A glutamate on one of the target's helices is the landmark of this site: the starting binder's CDR3 loop packs against it and hydrogen-bonds to it through both side chain and backbone. The target is an AcrR family transcriptional regulator from Leucobacter aridicollis, and the binder is a 120-residue nanobody. Every structure and binding outcome here is a computer prediction, and none has been measured.

Target sequence: MIIAGTIEFGLHGYAGAQTSAIAVRAGVSQPNVYANFASKRELFLACIGELPLVVEELAPGGQLEEQHALLLFQAVAAVREPALSPELGELLRELRSSLGAARFSDALSGAAAILLR

Starting binder: DVQLVESGGGLVQPGGSLRLSCAASGDIKLIRFMGWYRQAPGKQRELVATIFKGGSINYADSVKGRFTISRDNAKNTVYLQMNSLRPEDTAVYYCNALVHLSGRPSGFYWGQGTLVTVSS

Here is the predicted structure of the unmutated complex.
């Protein structure tokens, strides 16, 4: 479910992703998604909350893979969503600190290139 | 699995104080954030206060200067000190957390809530 959410939110953004599409990708029913996460907001924040662990496992100077770079891009784009405040902004600031400014910027640029293809 | 258990709610007069606690239990690797929301009858759930792993704190404007969130990392517990209570603070107070479990993906958890009633 987290992996399916990461992909769908990365491709479509917070607003554009649908829990029905996440359920299909995860091979579960939509009611099963809601049994584990009460809202799209909660699922999104849980997906973002995995990124710091992904960063901890990177080699020094290593870059985020495409699905995580896309998720990060869409998270930054969604930071002004009232339903995601203040949690998203703080999670993103923590992530930028741990990844470092250069790799954070590289991930955003890489995600933009993917989305423009 | 994770359980969040709130305590400390009750009946108090306007101007009084209460201290809420929320203890997180389970096979927890780390907590990204913990915090408090409240819901008054007929109203939407609203943020009260959140404390993040790095120490940052956010308060709703309506409680700034009156409420203080704090934590005890050794006990995976967050506290809400509520001072100068007003009738409009009457609500069910819910603890929430974003938690990483050992060997599992992140989970978003809510407690069952604790009732705070402020009335003269």
């Amino acid at each position: 479910m987290i992996i399916a959410g990461t992909i769908e939110f990365g491709l479509h953004g917070y607003a554009g992703a649908q829990t029905s599409a996440i359920a299909v990708r995860a091979g579960v029913s939509q009611p099963n998604v809601y049994a584990n996460f009460a809202s799209k907001r909660e699922l999104f924040l849980a997906c973002i909350g995995e990124l710091p662990l992904v960063v901890e496992e990177l080699a020094p100077g290593g870059q985020l893979e495409e699905q995580h770079a896309l998720l990060l891009f869409q998270a930054v784009a969604a930071v002004r969503e009232p339903a995601l405040s203040p949690e998203l902004g703080e999670l993103l600031r923590e992530l930028r600190s741990s990844l470092g400014a250069a790799r954070f910027s590289d991930a955003l640029s890489g995600a933009a290139a993917i989305l423009l293809r | 699995d994770v359980q969040l258990v709130e305590s400390g709610g009750g009946l108090v007069q306007p101007g009084g104080s209460l201290r809420l606690s929320c203890a997180a239990s389970g096979d927890i690797k780390l907590i990204r954030f913990m915090g408090w929301y409240r819901q008054a009858p007929g109203k939407q759930r609203e943020l009260v206060a959140t404390i993040f792993k790095g120490g940052s704190i956010n308060y709703a404007d309506s409680v700034k200067g009156r409420f203080t969130i704090s934590r005890d990392n050794a006990k995976n517990t967050v506290y809400l000190q509520m001072n100068s209570l007003r009738p409009e603070d009457t609500a069910v107070y819910y603890c929430n957390a974003l938690v990483h479990l050992s060997g599992r993906p992140s989970g978003f958890y809510w407690g069952q809530g604790t009732l705070v009633t402020v009335s003269s």

Numbering is sequential along each chain, with no antibody scheme applied. The landmark is the target's Glu50, in a mostly helical site that mixes charged residues with leucines. Every swap is made in the binder, and each variant is built on, and compared with, the best design so far.

## Variant 1: positions 33, 96 and 108

Phe33→Leu, Asn96→Gly and Phe108→Gly come together. Phe33, in CDR1, packs against the target's Glu87 and Leu91. In CDR3, Phe108 lies against the target's Glu42 and Leu45, while Asn96 has no lasting contact.

In terms of predicted binding, this is a large step backward, with no reliable placement on the target. Losing two aromatic rings probably removes much buried surface, though no single swap can be blamed.

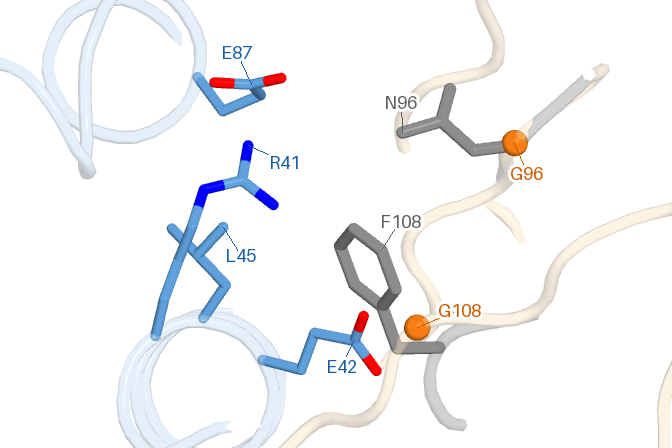
Phe108→Gly and Asn96→Gly, overlaid on the earlier pose near Arg41, Glu42 and Leu45, with old side chains gray, new ones orange and target residues blue. Each close-up shows one of several predicted models, with close polar atoms joined by dashes; a bond that most other predictions lack is treated as absent in the text.

## Variant 2: position 32

Arg32→Tyr replaces a CDR1 residue that rests on the target's Pro52 and Leu91.

Modelled target engagement is comparable, and Arg32 stays. The tyrosine packs against the target's Gly49 and Pro52 and hydrogen-bonds to the Gly49 backbone, while binder Leu98 picks up the target's Leu45. These gains may simply offset the lost Leu91 contact.

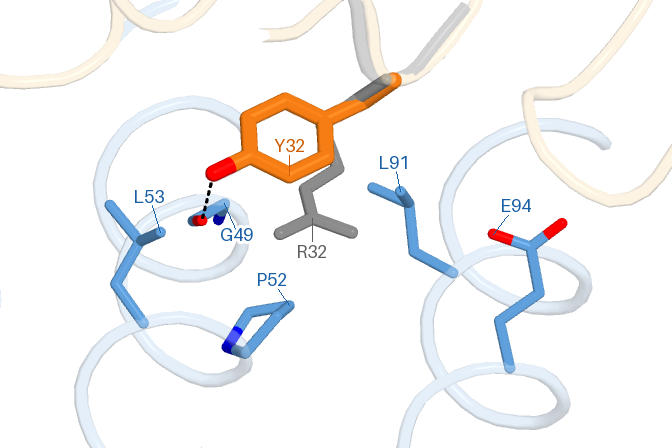
Arg32→Tyr beside the target's Gly49, Pro52 and Leu91.

## Variant 3: position 33

Phe33→Tyr adds a hydroxyl to the ring that sits against the target's Glu87 and Leu91.

Computed binding shows a large decrease. The tyrosine keeps Glu87 but loses Leu91, which binder Phe52 now touches. A likely reason is that this partly hydrophobic spot offers neither room nor a partner for a hydroxyl, and burying an unpaired polar group is costly.

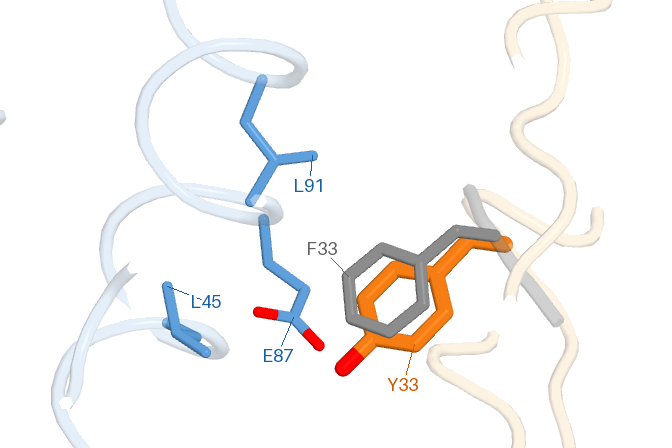
Phe33→Tyr with the target's Leu45, Glu87 and Leu91.

## Variant 4: positions 33, 52 and 108

Phe33→Tyr is joined by Phe52→Asp and Phe108→Tyr. Phe52, in CDR2, covers the target's Pro86, Glu87 and Glu90; Phe33 touches its Glu87 and Leu91, and Phe108 its Glu42 and Leu45.

The predicted affinity trails far behind that of the best design so far, and no dependable pose emerges. Tyr33 is already costly alone, and an aspartate near two glutamates probably adds repulsion. The effect of Tyr108 cannot be read from this mixture.

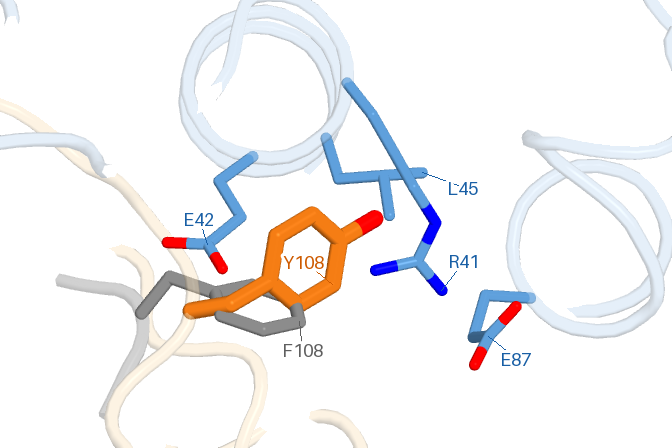
Phe108→Tyr, overlaid on the earlier pose near the target's Arg41, Glu42 and Leu45.

## Variant 5: positions 98 and 108

Leu98→Phe and Phe108→Ser both alter CDR3. Leu98 touches the target's Ala46, and Phe108 its Glu42 and Leu45.

The expected outcome for binding is a steep decline, leaving the complex without a convincing arrangement. A ring at 98 may crowd the helix, or serine at 108 may leave a gap; the pair cannot tell us which.

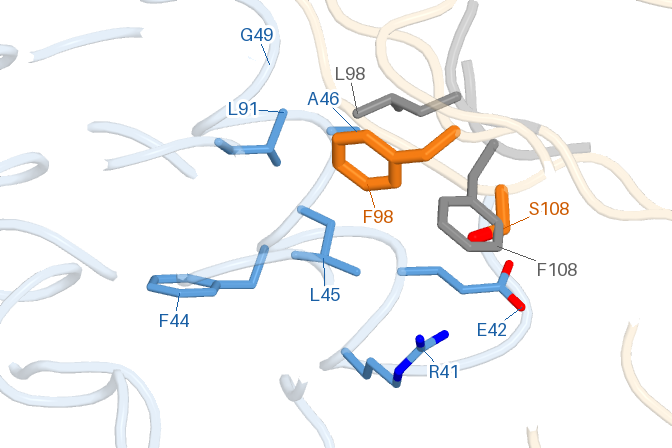
Leu98→Phe and Phe108→Ser, overlaid on the earlier pose near the target's Glu42, Leu45 and Ala46.

## Variant 6: positions 100, 104 and 106

His100→Arg, Arg104→Pro and Ser106→Thr all fall in CDR3. His100 packs against the target's Gly49, Glu50 and Leu53, hydrogen-bonding to Glu50 and the Gly49 backbone. Ser106 touches the target's Ala46 and hydrogen-bonds to Glu50, while Arg104 has no steady partner.

For binding, the set is predicted to be a step backward. Arg100 keeps Leu53 but leaves Gly49 and Glu50 for a salt bridge with the target's Glu56. Thr106 holds Glu50 and loses Ala46, although binder Leu98 gains the target's Leu45. Proline restricts the backbone and might reshape the loop, but its role is not isolated.

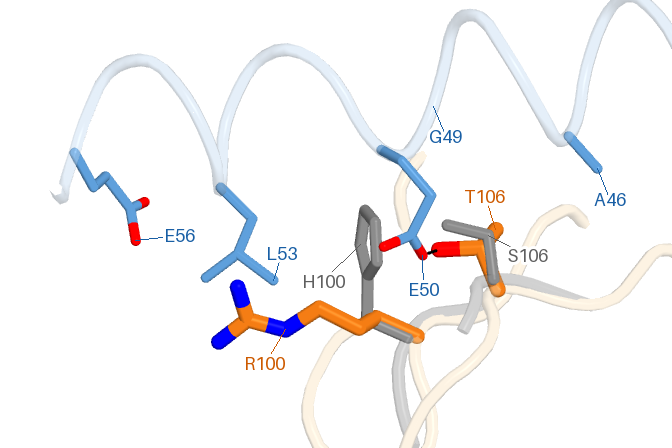
Ser106→Thr and His100→Arg with the target's Ala46, Glu50, Leu53 and Glu56.

## Variant 7: position 56

Ser56→Arg replaces a CDR2 residue that hydrogen-bonds to the target's Glu90.

Predicted engagement is about the same, so Ser56 remains. The arginine packs against Glu90 and forms a salt bridge with it; binder Phe108 also gains the target's Phe37, and Trp110 packs against its Glu42. The new contacts bring no clear benefit, perhaps because the salt bridge only replaces an existing hydrogen bond.

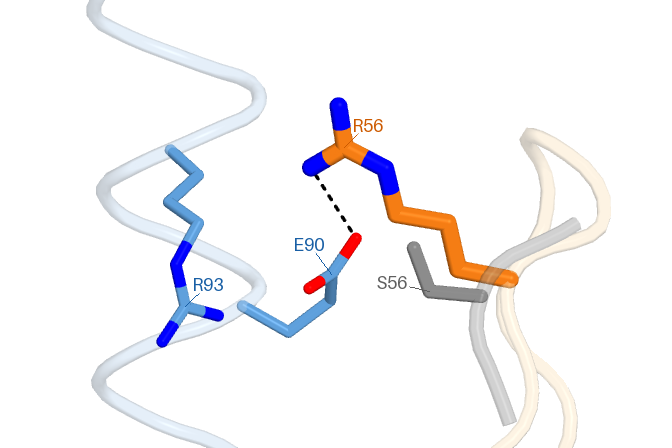
Ser56→Arg near the target's Glu90 and Arg93.

## Variant 8: positions 56, 98 and 108

Ser56→Tyr, Leu98→Pro and Phe108→Ser replace the residues that meet, respectively, the target's Glu90, its Ala46, and its Glu42 and Leu45.

The modelled change in binding is a large decrease, and the binder's position becomes uncertain. Proline could distort CDR3, and the ring at 108 is gone again, so little can be concluded about Tyr56.

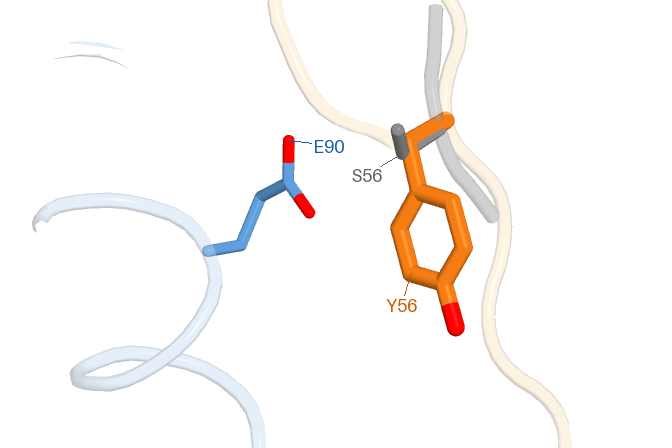
Ser56→Tyr, overlaid on the earlier pose beside the target's Glu90.

## Variant 9: positions 33 and 100

Phe33→Asn is paired with His100→Tyr. Phe33 packs against the target's Glu87 and Leu91, and His100 against its Gly49, Glu50 and Leu53.

The expected affinity falls far short of the best design so far, with no trustworthy pose. A small polar amide is probably a poor substitute for a ring beside leucine, though Tyr100 may contribute too.

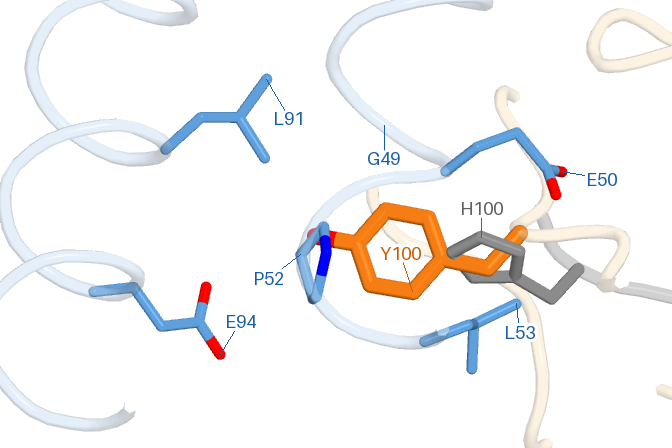
His100→Tyr among the target's Gly49, Glu50, Pro52 and Leu53.

## Variant 10: position 108

Phe108→Ser is now made alone, removing the ring that lies against the target's Glu42 and Leu45.

The predicted result is a sharp decline in binding, with no credible docking. Serine is presumably too small to cover this surface. This swap would suffice to explain variants 5 and 8, so their other swaps remain unjudged.

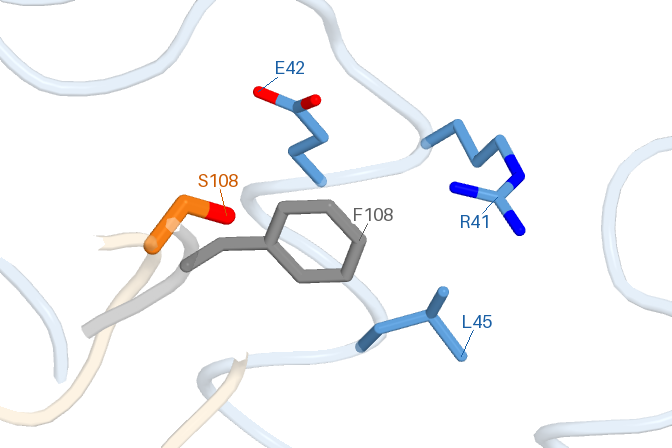
Phe108→Ser near the target's Arg41, Glu42 and Leu45.

## Variant 11: position 108

Phe108→Tyr is also made alone, at the same contact with the target's Glu42 and Leu45.

In terms of computed binding, it is an improvement, and Tyr108 is carried forward. The ring still packs against Glu42, though Leu45 drops from its contacts here, and the hydroxyl can now hydrogen-bond to the target's Arg41. Binder Trp110 also gains packing against Glu42. Compare position 33: the same added hydroxyl seems to pay when it finds a partner.

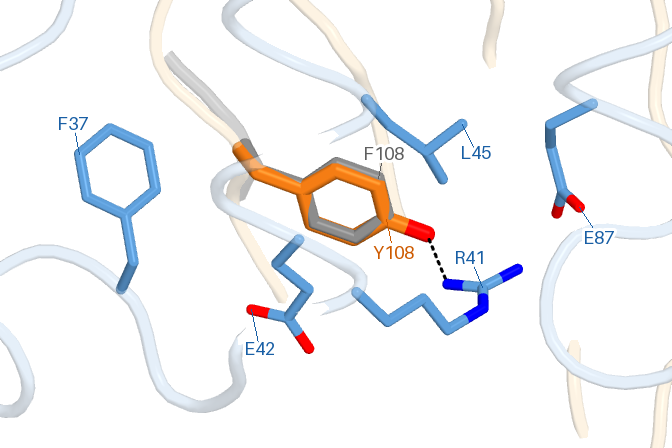
Phe108→Tyr with the target's Arg41, Glu42 and Leu45.

## Variant 12: positions 32 and 106

Arg32→Pro accompanies Ser106→Asp. In the best design so far, Arg32 touches the target's Pro52 and hydrogen-bonds to its Gly49 backbone. Ser106 packs against the target's Ala46 and Glu50 and hydrogen-bonds to the latter.

Modelled engagement is greatly reduced, and no reliable complex is found. Aspartate would face the like charge of Glu50, while proline could bend CDR1. Either might be responsible.

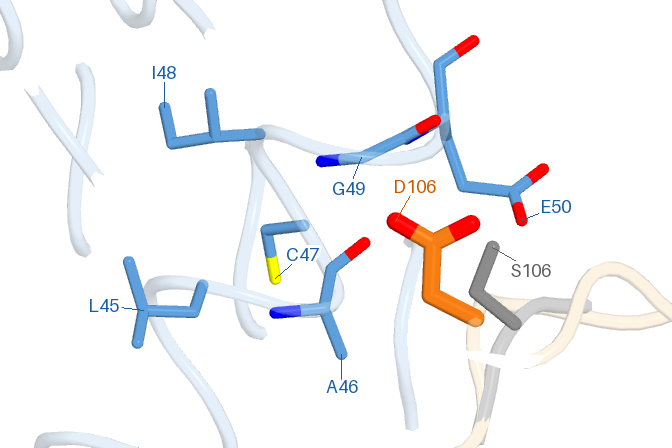
Ser106→Asp, overlaid on the earlier pose near the target's Ala46 and Glu50.

## Variant 13: positions 32, 33 and 100

Arg32→Ser, Phe33→Tyr and His100→Val are combined. Arg32 meets the target's Gly49 and Pro52, and Phe33 its Glu87 and Leu91. His100 now hydrogen-bonds to the target's Glu50 and touches Leu53.

Predicted binding drops steeply, without a well-defined pose. Tyr33 could account for this, and the shorter side chains at 32 and 100 probably give up further contacts.

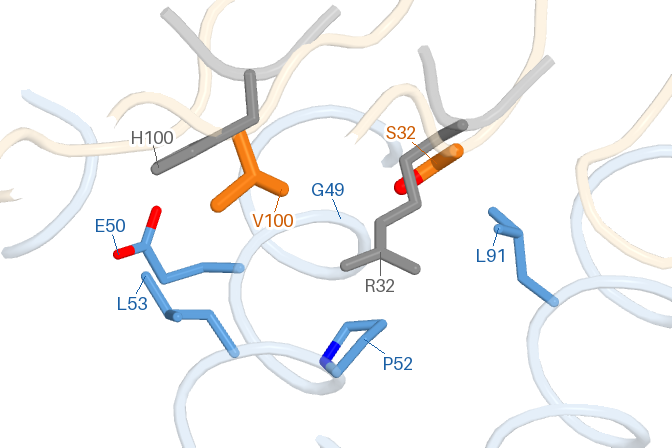
Arg32→Ser and His100→Val near the target's Gly49, Glu50, Pro52 and Leu53.

## Variant 14: positions 32 and 106

Arg32→Ala and Ser106→Gly shorten the residues that meet the target's Gly49 and Pro52, and its Ala46 and Glu50, respectively.

The computed affinity trails that of the best design so far. Ala32 only grazes the target's Leu91, and Gly106 keeps just its backbone hydrogen bond to Glu50. Binder Lys29 gains the target's Leu53, apparently too little to repay the lost side-chain contacts.

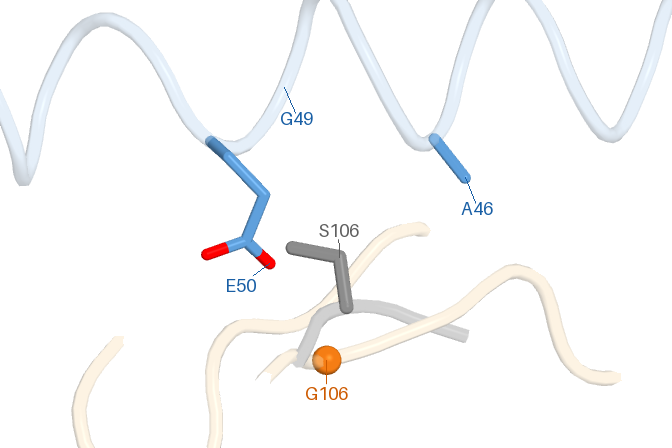
Ser106→Gly beside the target's Ala46, Gly49 and Glu50.

## Variant 15: positions 58, 100 and 106

Asn58→Ala comes with His100→Arg and Ser106→Thr. Asn58, in CDR2, rests on the target's Pro86. His100 and Ser106 both hydrogen-bond to the target's Glu50, and touch its Leu53 and Ala46, respectively.

The expected outcome for binding is an improvement, and all three swaps are kept. Ala58 still touches Pro86, Thr106 preserves the serine's contacts, and Arg100 forms a salt bridge with Glu50 while retaining Leu53.

Variant 6 shares two of these swaps, but there the arginine turns toward the target's Glu56. Pairing with Glu50 may suit the loop better. The designs also differ at binder positions 58, 104 and 108, however, so the credit cannot be assigned.

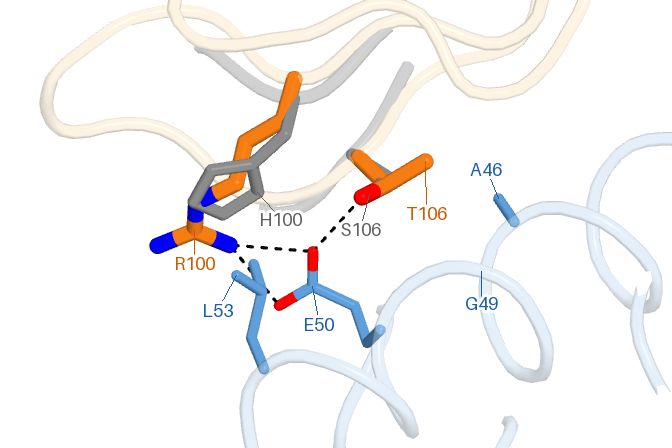
Ser106→Thr and His100→Arg with the target's Ala46, Glu50 and Leu53.

## Variant 16: positions 56 and 102

Ser56→Lys is paired with Ser102→Arg. Ser56 hydrogen-bonds to the target's Glu90, while Ser102, in CDR3, has no steady contact.

For predicted binding, the pair is a step forward, and both swaps are retained. Lys56 packs against Glu90 but lies near the like charge of the target's Arg93, and Arg102 finds no lasting partner. These contacts do not explain the gain. Added positive charge may suit the acidic site generally, although arginine alone at 56 makes no clear difference in variant 7.

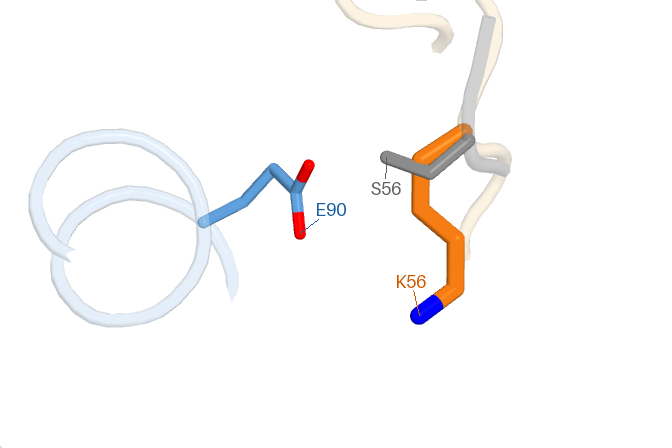
Ser56→Lys beside the target's Glu90.

## Variant 17: positions 33, 100 and 108

Phe33→Tyr, Arg100→Pro and Tyr108→Ala come together. Phe33 touches the target's Glu87 and Leu91, and Arg100 its Leu53 and, through a salt bridge, Glu50. Tyr108 hydrogen-bonds to the target's Arg41 and packs against its Glu42 and Leu45.

Computed engagement is much reduced, and the binder has no convincing placement. Each swap plausibly hurts, by burying a hydroxyl, removing a salt bridge or stripping away a ring.

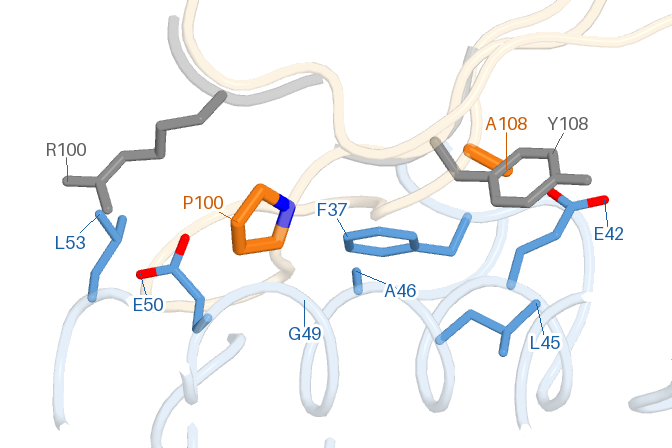
Tyr108→Ala and Arg100→Pro, overlaid on the earlier pose near the target's Glu42, Leu45, Glu50 and Leu53.

## What this target wants

The best design overall is variant 16, carrying Ser56→Lys, Asn58→Ala, His100→Arg, Ser102→Arg, Ser106→Thr and Phe108→Tyr. It is predicted to bind far better than the start, with a confidently modelled interface.

Final binder: DVQLVESGGGLVQPGGSLRLSCAASGDIKLIRFMGWYRQAPGKQRELVATIFKGGKIAYADSVKGRFTISRDNAKNTVYLQMNSLRPEDTAVYYCNALVRLRGRPTGYYWGQGTLVTVSS

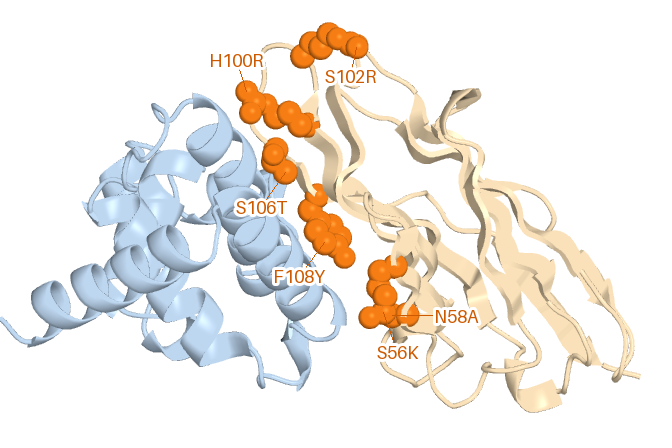
The whole final complex, with the target pale blue, the binder pale orange and side chains that differ from the start as orange spheres.

The predictions most clearly favor two aromatic anchors in the binder. Position 33 prefers phenylalanine against the target's Glu87 and Leu91. Position 108 prefers tyrosine, which covers the target's Glu42 and Leu45 and reaches its Arg41.

Around the target's Glu50, the favored combination is arginine at binder position 100 and a small hydroxyl-bearing residue at 106. Position 32 accepts arginine or tyrosine, both large enough to reach the target's Pro52. Ala58, Lys56 and Arg102 belong to improved combinations, but their individual value is unknown.

The binder's remaining contacts persist without being tested singly. Phe52 and Leu47 pack against the target's Pro86, Leu98 against its Leu45 and Ala46, and Pro105 against its Ile2. Tyr37 hydrogen-bonds to the target's Arg41 and Glu87, Trp110 to its Glu42, and the Gly54 backbone to its Glu94.

Above all, the predictions argue against a hydroxyl on the ring at 33 and a small side chain at 108. On weaker evidence, drawn from combined swaps, they also disfavor shortening 32 and 106 together, placing aspartates opposite the target's glutamates, and introducing prolines into the binding loops.